Biochemist: The target is a putative enzyme from Eubacteriales: MRLLSSKTSLRVRYSETDQMGIVYHANYLVWFEVGRSELFRELNLPYTQFEEQGLGLAVIEASCRYRKPSRYDDELVIITGIEHMSARGASFSYSVYREETLMAEGKTVHVFVDKDGRPANVRKFAIWQLLKPILEKQKNV

The starting nanobody, numbered sequentially along its chain: QVQLVESGGGLVQAGGSLRLSCAASGSIANAVSVGWYRQAPGKQRELVAAILGRRFTFYADSVKGRFTLSRDNAKNTVYLQMNSLKPEDTAVYYCNVTGFVDYWGQGTQVTVSS

This is the structural model for those sequences.
């Protein structure tokens, strides 16, 4: 079950489609990133705050299951949720809808990294206080 | 720097209601979390209710359906409406605002008599 979720709307651009007029599969991963960024923006935790603390959120696993093809000018809704979060990383789930039709779904798994790209424990960073409320919500769901 | 001033605590009979207020001296619009914690004698401080980011609201299981958290952005004030109060709700209630700096109020006593 998703801990916290948000909805992000987008319209498929011509540059996102292949020669057959179908969205190229890799663009779903880009859309997942858009949804993830908007979720954090709604939490008042834009990614720039992570960067200002010397932290990154590196993807170590990404998956997408494609159900139906999306096409140029489709209006899509990305539902993005936090599946799990800890001081060392986070995982997210995604559902892509056209109206009521599930077009795709996926997951990403991330670790926190420092400026050198090494795994980091976020408890050692000032941003830890910003993450605590999310962790408390996770424990009670 | 933000100061938090709590009010609205006091003594109330079981089944009664209280409304706690937390007035902030500055803007809390960009806070990651605004809400209330409580600490009963001999117990650790626990989260009661919080608004995360813009609109994600969380309630501890022990208070769901009885307590309502709200925020008035124009007044930089956070409210906790506490209904159907029980003796187990007796505690010092603390307002908390979390951003880059963690701000706490001084606490307001809520005592629920049986």
């Amino acid at each position: 079950m998703r801990l916290l979720s948000s909805k992000t709307s987008l319209r498929v651009r011509y540059s996102e489609t292949d020669q057959m007029g179908i969205v190229y599969h890799a663009n779903y991963l880009v859309w997942f990133e858009v949804g993830r960024s908007e979720l954090f923006r709604e939490l008042n935790l834009p990614y720039t705050q992570f960067e200002e603390q010397g932290l990154g959120l590196a993807v170590i696993e990404a998956s997408c299951r494609y159900r139906k093809p999306s096409r140029y000018d489709d209006e899509l809704v990305i539902i993005t949720g936090i599946e799990h979060m800890s001081a060392r990383g986070a995982s997210f789930s995604y559902s892509v809808y056209r109206e009521e039709t599930l077009m795709a779904e996926g997951k990403t798994v991330h670790v926190f990294v420092d400026k050198d790209g090494r795994p980091a424990n976020v408890r050692k960073f000032a941003i830890w206080q910003l993450l605590k409320p999310i962790l408390e919500k996770q424990k009670n769901v | 720097q933000v100061q938090l001033v709590e009010s609205g605590g006091g003594l109330v009979q079981a089944g009664g209601s209280l409304r706690l207020s937390c007035a902030a001296s500055g803007s809390i619009a960009n806070a990651v979390s605004v809400g209330w914690y409580r600490q009963a004698p001999g117990k650790q401080r626990e989260l009661v209710a919080a608004i995360l980011g813009r609109r994600f609201t969380f309630y501890a299981d022990s208070v769901k359906g009885r307590f309502t958290l709200s925020r008035d952005n124009a007044k930089n004030t956070v409210y906790l409406q506490m209904n159907s109060l029980k003796p187990e709700d007796t505690a010092v209630y603390y307002c908390n605002v979390t951003g880059f700096v963690d701000y706490w109020g001084q606490g307001t006593q809520v005592t629920v008599s049986s």

Where do they meet?

Structural biologist: At a mostly helical site. The nanobody's CDR1 reaches target loop residue N44, CDR2 runs from target E42 and L43 across to K137, and CDR3 meets target Q129 and L130. These structures, and every change in binding, are computed rather than measured. Each mutant is compared with the template, the best design so far.

Biochemist: Does A29->G + G53->N outperform the starting template?

Structural biologist: No, it is predicted to underperform badly, with no reliable pose. Binder A29 hydrogen-bonds to target N44 through its backbone, and G53 skims target E42, L43 and N44. Glycine may loosen CDR1, or asparagine may crowd that stretch.

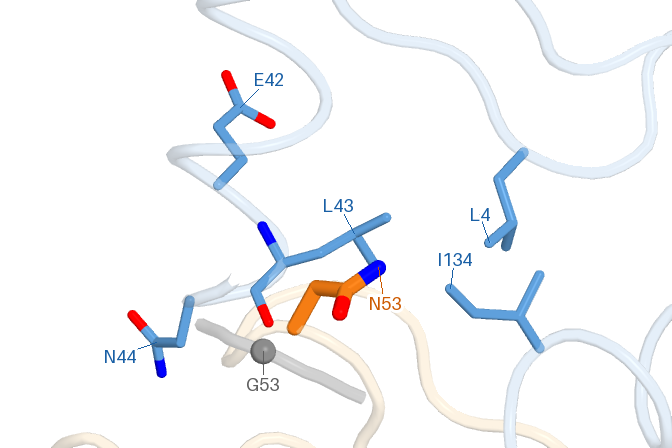
G53->N overlaid on the template's pose near target E42, L43 and N44, with old side chain gray, new orange and target blue. Throughout, dashed lines are the polar contacts of just the one model drawn; the description keeps to bonds found in a majority of the models.

Biochemist: True or false: A29->D + A31->T + R54->H favors binding.

Structural biologist: False; it is predicted to disfavor binding strongly, leaving the pose uncertain. Both alanines make backbone hydrogen bonds to target N44, and R54 makes one to target E42. Backbone bonds can survive a swap, so local shape or charge may be responsible.

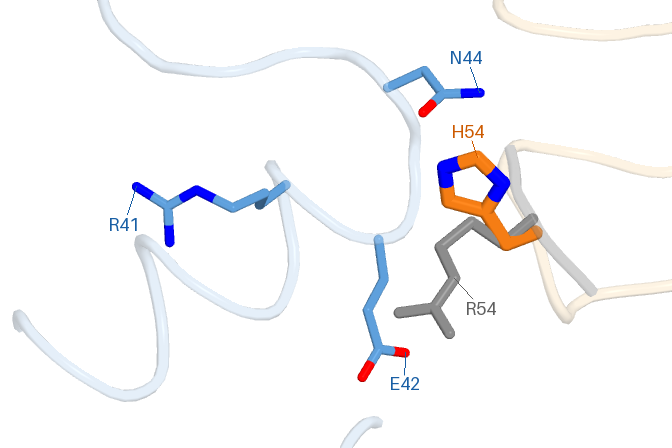
R54->H overlaid on the template's pose beside target R41, E42 and N44.

Biochemist: Is V32->N + G53->F + F100->T a gain or a loss?

Structural biologist: Seemingly a large loss, with no dependable complex modelled. Binder V32 and F100 both cover target L130. Polar replacements probably suit that leucine poorly, though the added bulk at 53 could also matter.

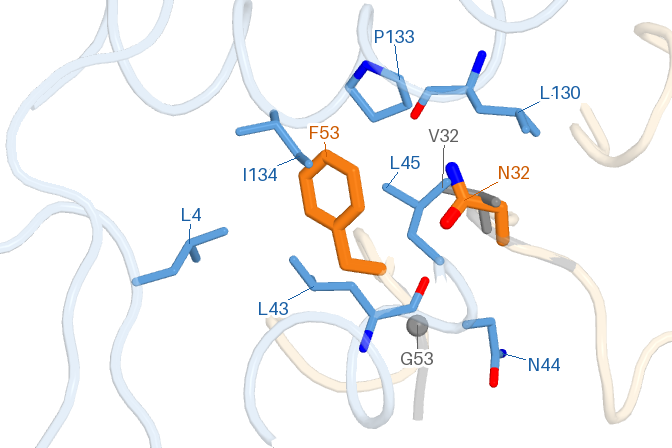
G53->F and V32->N overlaid on the template's pose near target L43, L45 and L130.

Biochemist: Does F58->S + F100->I + D102->Q make a weaker binder?

Structural biologist: Not weaker, just about equivalent in the prediction. Serine keeps target K137 but loses N140, isoleucine only grazes target L130, and position 102 stays marginal. New contacts from binder R54 to target R41 and binder R55 to target S5 may compensate.

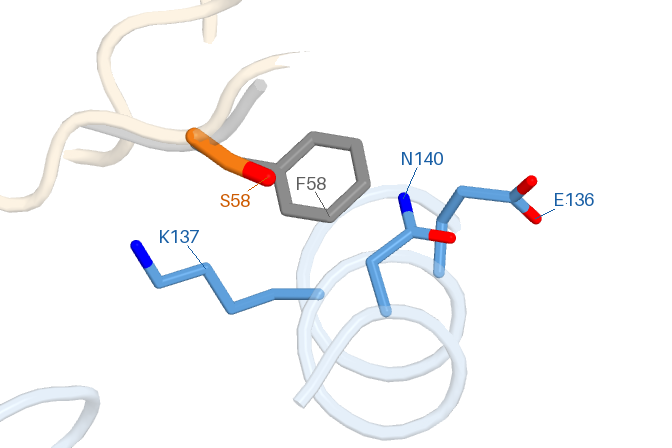
F58->S beside target E136, K137 and N140.

Biochemist: Does L52->F + F56->Y make the association less stable?

Structural biologist: Yes, far less stable by prediction, with no settled pose. Binder L52 rests against target P133 and K137, and F56 among target L4, L39 and L43. A ring at 52 may not fit, or a hydroxyl may sit badly among those leucines.

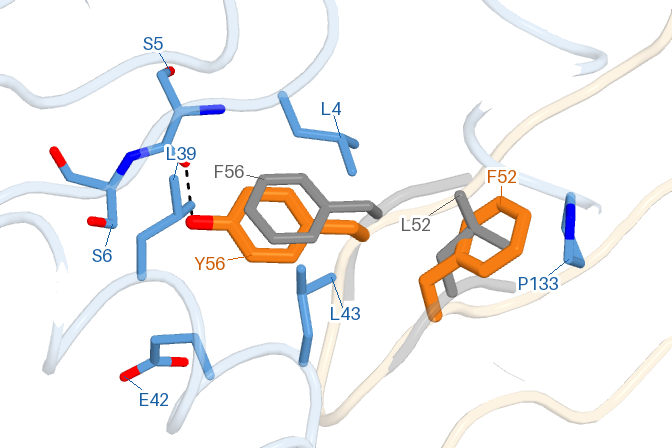
F56->Y and L52->F near target L4, L39, L43 and P133.

Biochemist: Does V32->M + R54->N + R55->Y undermine what the template does well?

Structural biologist: Yes, severely, according to the model, which cannot place it reliably. Both arginines engage target E42, R55 through a salt bridge that tyrosine cannot make. Methionine also lengthens the side chain facing target L45 and L130, so the cause is unresolved.

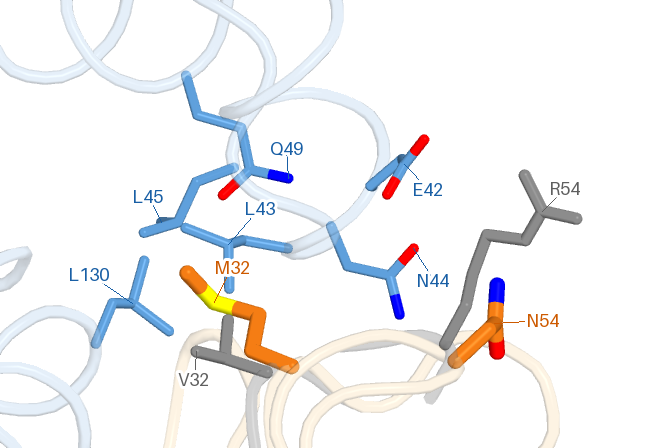
V32->M and R54->N overlaid on the template's pose near target E42, L45 and L130.

Biochemist: Does A31->L outperform the template?

Structural biologist: No, it is predicted to underperform, and its pose is doubtful. Binder A31 holds target N44 through its backbone, which leucine could also do, so the contacts don't explain this.

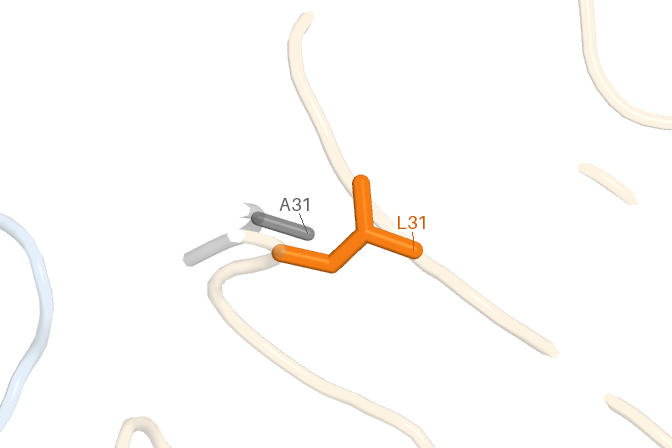
A31->L, with no target residue near enough to draw.

Biochemist: True or false: L52->D favors binding.

Structural biologist: False; the model strongly disfavors it and finds no convincing pose. Aspartate might pair with target K137, but leucine provides nonpolar contact with that lysine and target P133. Burying a charge there probably costs too much.

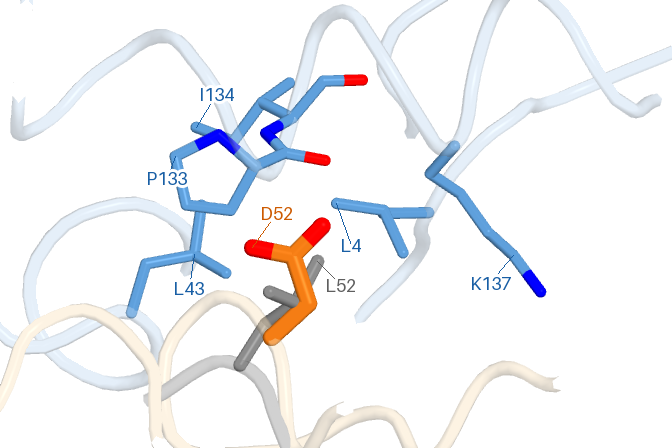
L52->D overlaid on the template's pose near target P133, I134 and K137.

Biochemist: R54->G + F56->M: gain or loss?

Structural biologist: A large predicted loss, with no trustworthy placement. Glycine removes the side chain lying against target E42 and may loosen CDR2, while methionine replaces the ring among the target's leucines. Either could be responsible.

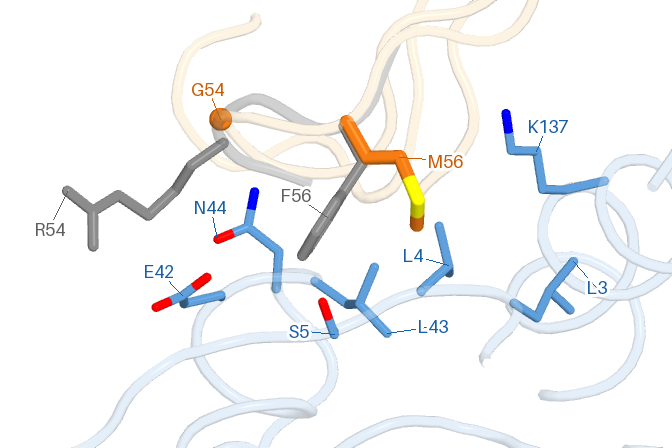
F56->M and R54->G overlaid on the template's pose near target L4, E42 and L43.

Biochemist: Does N30->S + F58->V + Y59->F weaken binding?

Structural biologist: Not weaker; predicted stronger, in fact, so this becomes the template. Position 58 shifts from target K137 and N140 to V141, a nonpolar match that F59 also brushes. Position 30 still only skims target N44. Binder S33 and L52 leave target P133, while binder S33 and Y37 gain target K137. No swap can be credited alone.

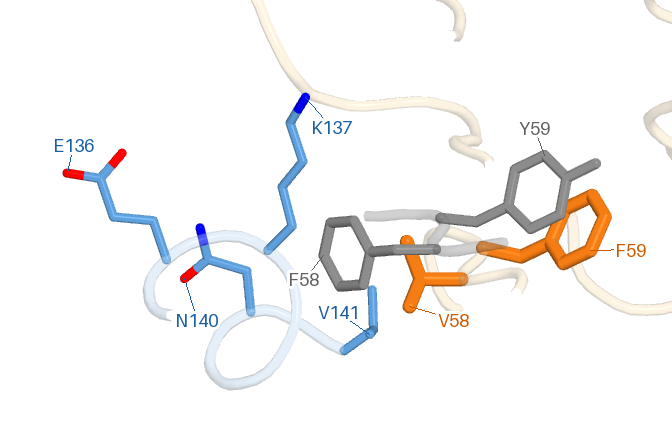
F58->V and Y59->F near target K137, N140 and V141.

Biochemist: Does T57->I destabilize the association?

Structural biologist: Yes, the modelled association becomes less stable. Neither side chain steadily touches the target, yet binder S33 and Y37 stop packing against target K137, and binder V58 loses target V141. That suggests an indirect effect through CDR2's shape.

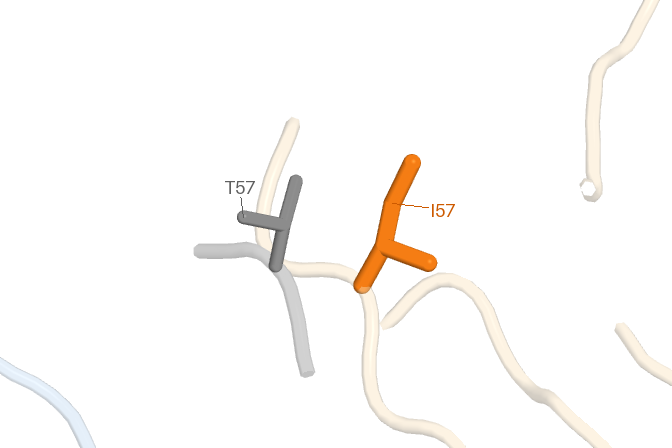
T57->I, with no target residue within drawing range.

Biochemist: Does T57->I + F59->Y undermine the template?

Structural biologist: Yes, it is predicted to. Tyrosine gives up the light touch on target V141, and binder S33 and Y37 again lose packing against target K137, though binder V58 reaches it. T57->I already hurts alone, so tyrosine's role is unclear.

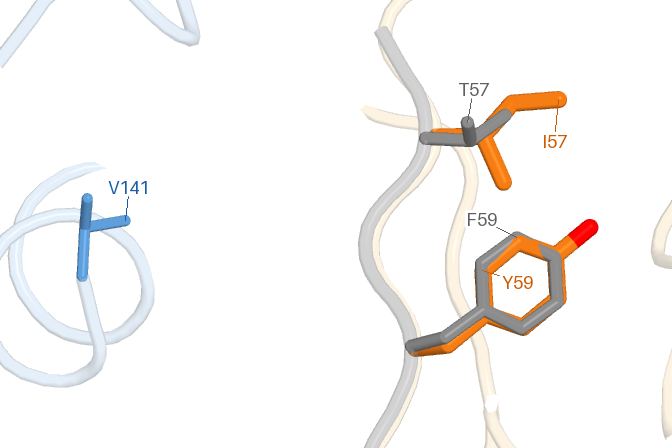
F59->Y and T57->I, with target V141.

Biochemist: Does F100->W outperform the template?

Structural biologist: Yes, by a wide predicted margin, and it is carried forward. Tryptophan keeps target A126 and L130 and adds I127, while binder G99 gains a backbone hydrogen bond to target Q129. The broader ring probably covers this hydrophobic patch more fully.

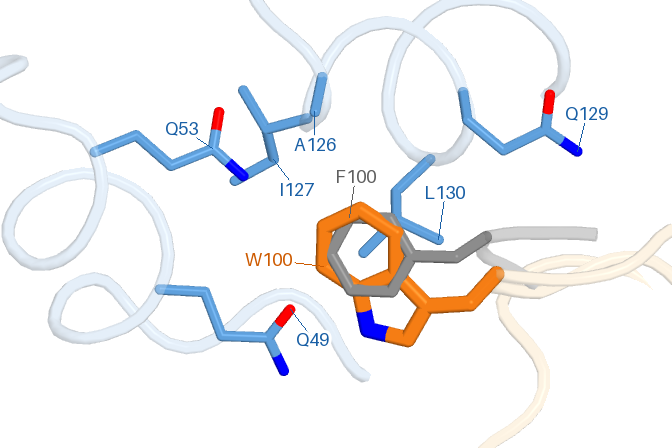
F100->W beside target A126, I127, Q129 and L130.

Biochemist: True or false: S33->Q favors binding.

Structural biologist: False; predicted binding drops sharply and the pose becomes unreliable. Binder S33 hydrogen-bonds to target K137 at close range. Glutamine can hydrogen-bond too, but is probably too long.

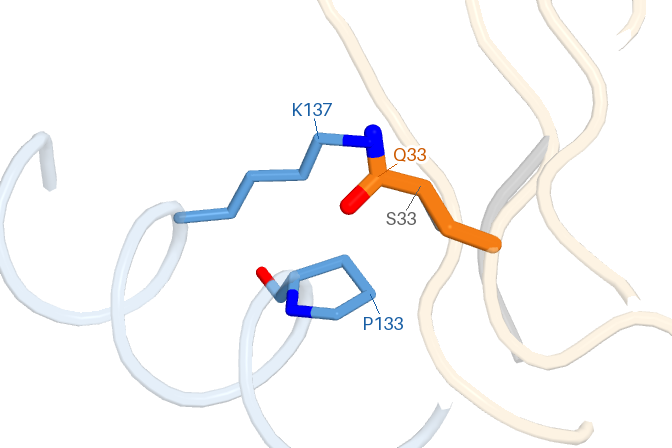
S33->Q overlaid on the template's pose beside target P133 and K137.

Biochemist: Is L52->F + T57->I a gain or a loss?

Structural biologist: Seemingly a large loss, with no firm pose computed. Binder L52 lies against target K137. T57->I alone cost less on the previous template, and both mutants containing L52->F fare very poorly, suggesting the ring is too bulky.

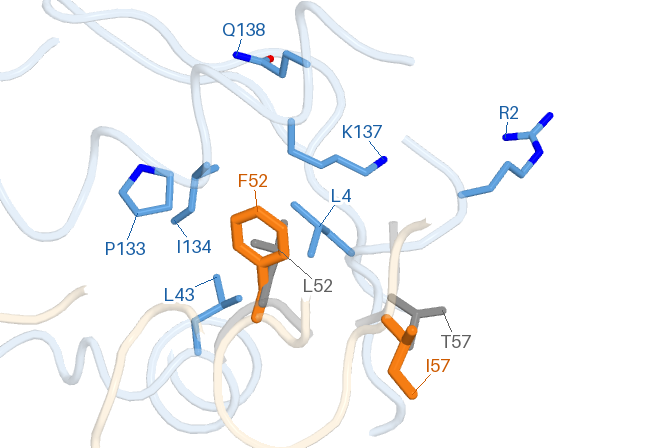
L52->F and T57->I, with target L4, P133, I134 and K137.

Biochemist: Does S30->P + G99->E + V101->I make a weaker binder?

Structural biologist: Yes, much weaker in the model, with its placement uncertain. Binder S30 and V101 hardly meet the target, whereas G99's backbone bonds to target Q129. Proline may distort CDR1, or glutamate may disturb that bond.

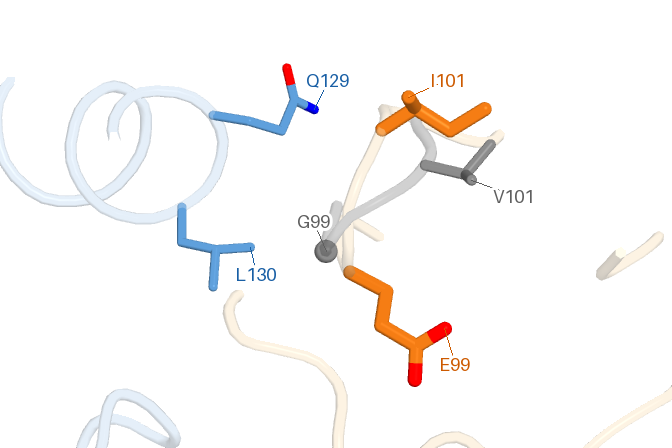
G99->E and V101->I overlaid on the template's pose near target Q129 and L130.

Biochemist: Does F56->I + G99->N make the association less stable?

Structural biologist: No, it is predicted to become more stable, making this the template. Isoleucine keeps only target L43, dropping L4, S5, L39 and E42, and N99 preserves the backbone bond to target Q129. Around target K137, binder Y37 trades packing for a hydrogen bond, A50 and V58 move in, and S33 loses packing. That rearrangement may explain the gain, but neither swap is isolated.

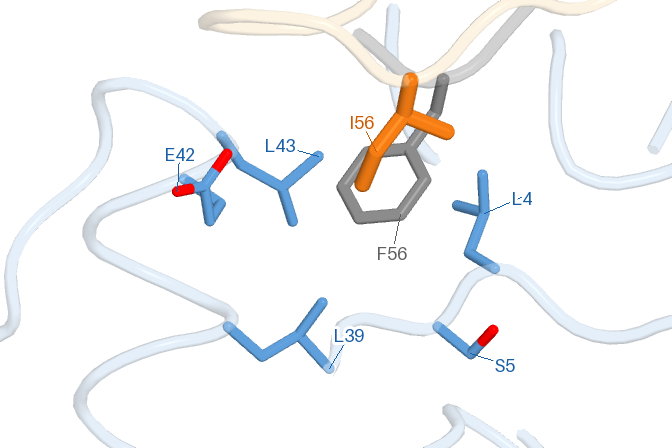
F56->I near target L4, L39, E42 and L43.

Biochemist: Which design comes out best overall?

Structural biologist: That one, predicted to be far better than the start, with a confidently modelled interface. It carries N30->S + F56->I + F58->V + Y59->F + G99->N + F100->W.

Its sequence: QVQLVESGGGLVQAGGSLRLSCAASGSIASAVSVGWYRQAPGKQRELVAAILGRRITVFADSVKGRFTLSRDNAKNTVYLQMNSLKPEDTAVYYCNVTNWVDYWGQGTQVTVSS

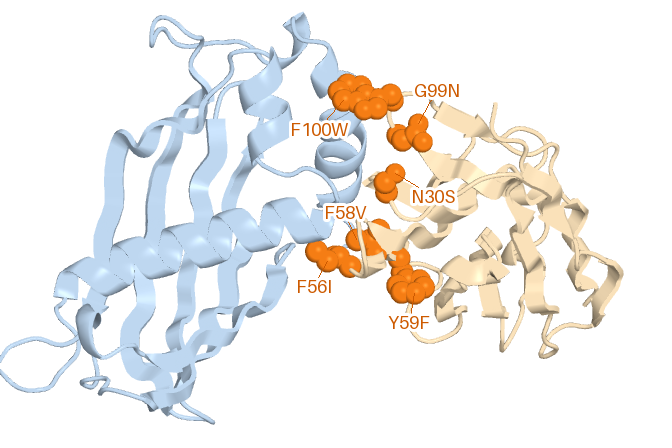
The final complex, target pale blue and nanobody pale orange, with changed side chains as orange spheres.

Biochemist: So what does this target want?

Structural biologist: The predictions favor, most clearly, a large aromatic at binder position 100, with tryptophan covering target A126, I127 and L130. Around target K137, they favor leucine at binder 52, a small serine at 33 and a hydrogen bond from Y37. Compact hydrophobic residues at binder 56 and 58 suit target L43 and V141, though those swaps came in combinations.

The best design also keeps binder R54 and R55 against target E42, binder V32 against target L130, and backbone hydrogen bonds from binder 29 and 31 to target N44, 59 to target N140, and 99 to target Q129.

The predictions argue against aspartate and probably phenylalanine at binder 52, glutamine at 33, leucine at 31, and isoleucine at 57, even though that position makes no steady contact with the target.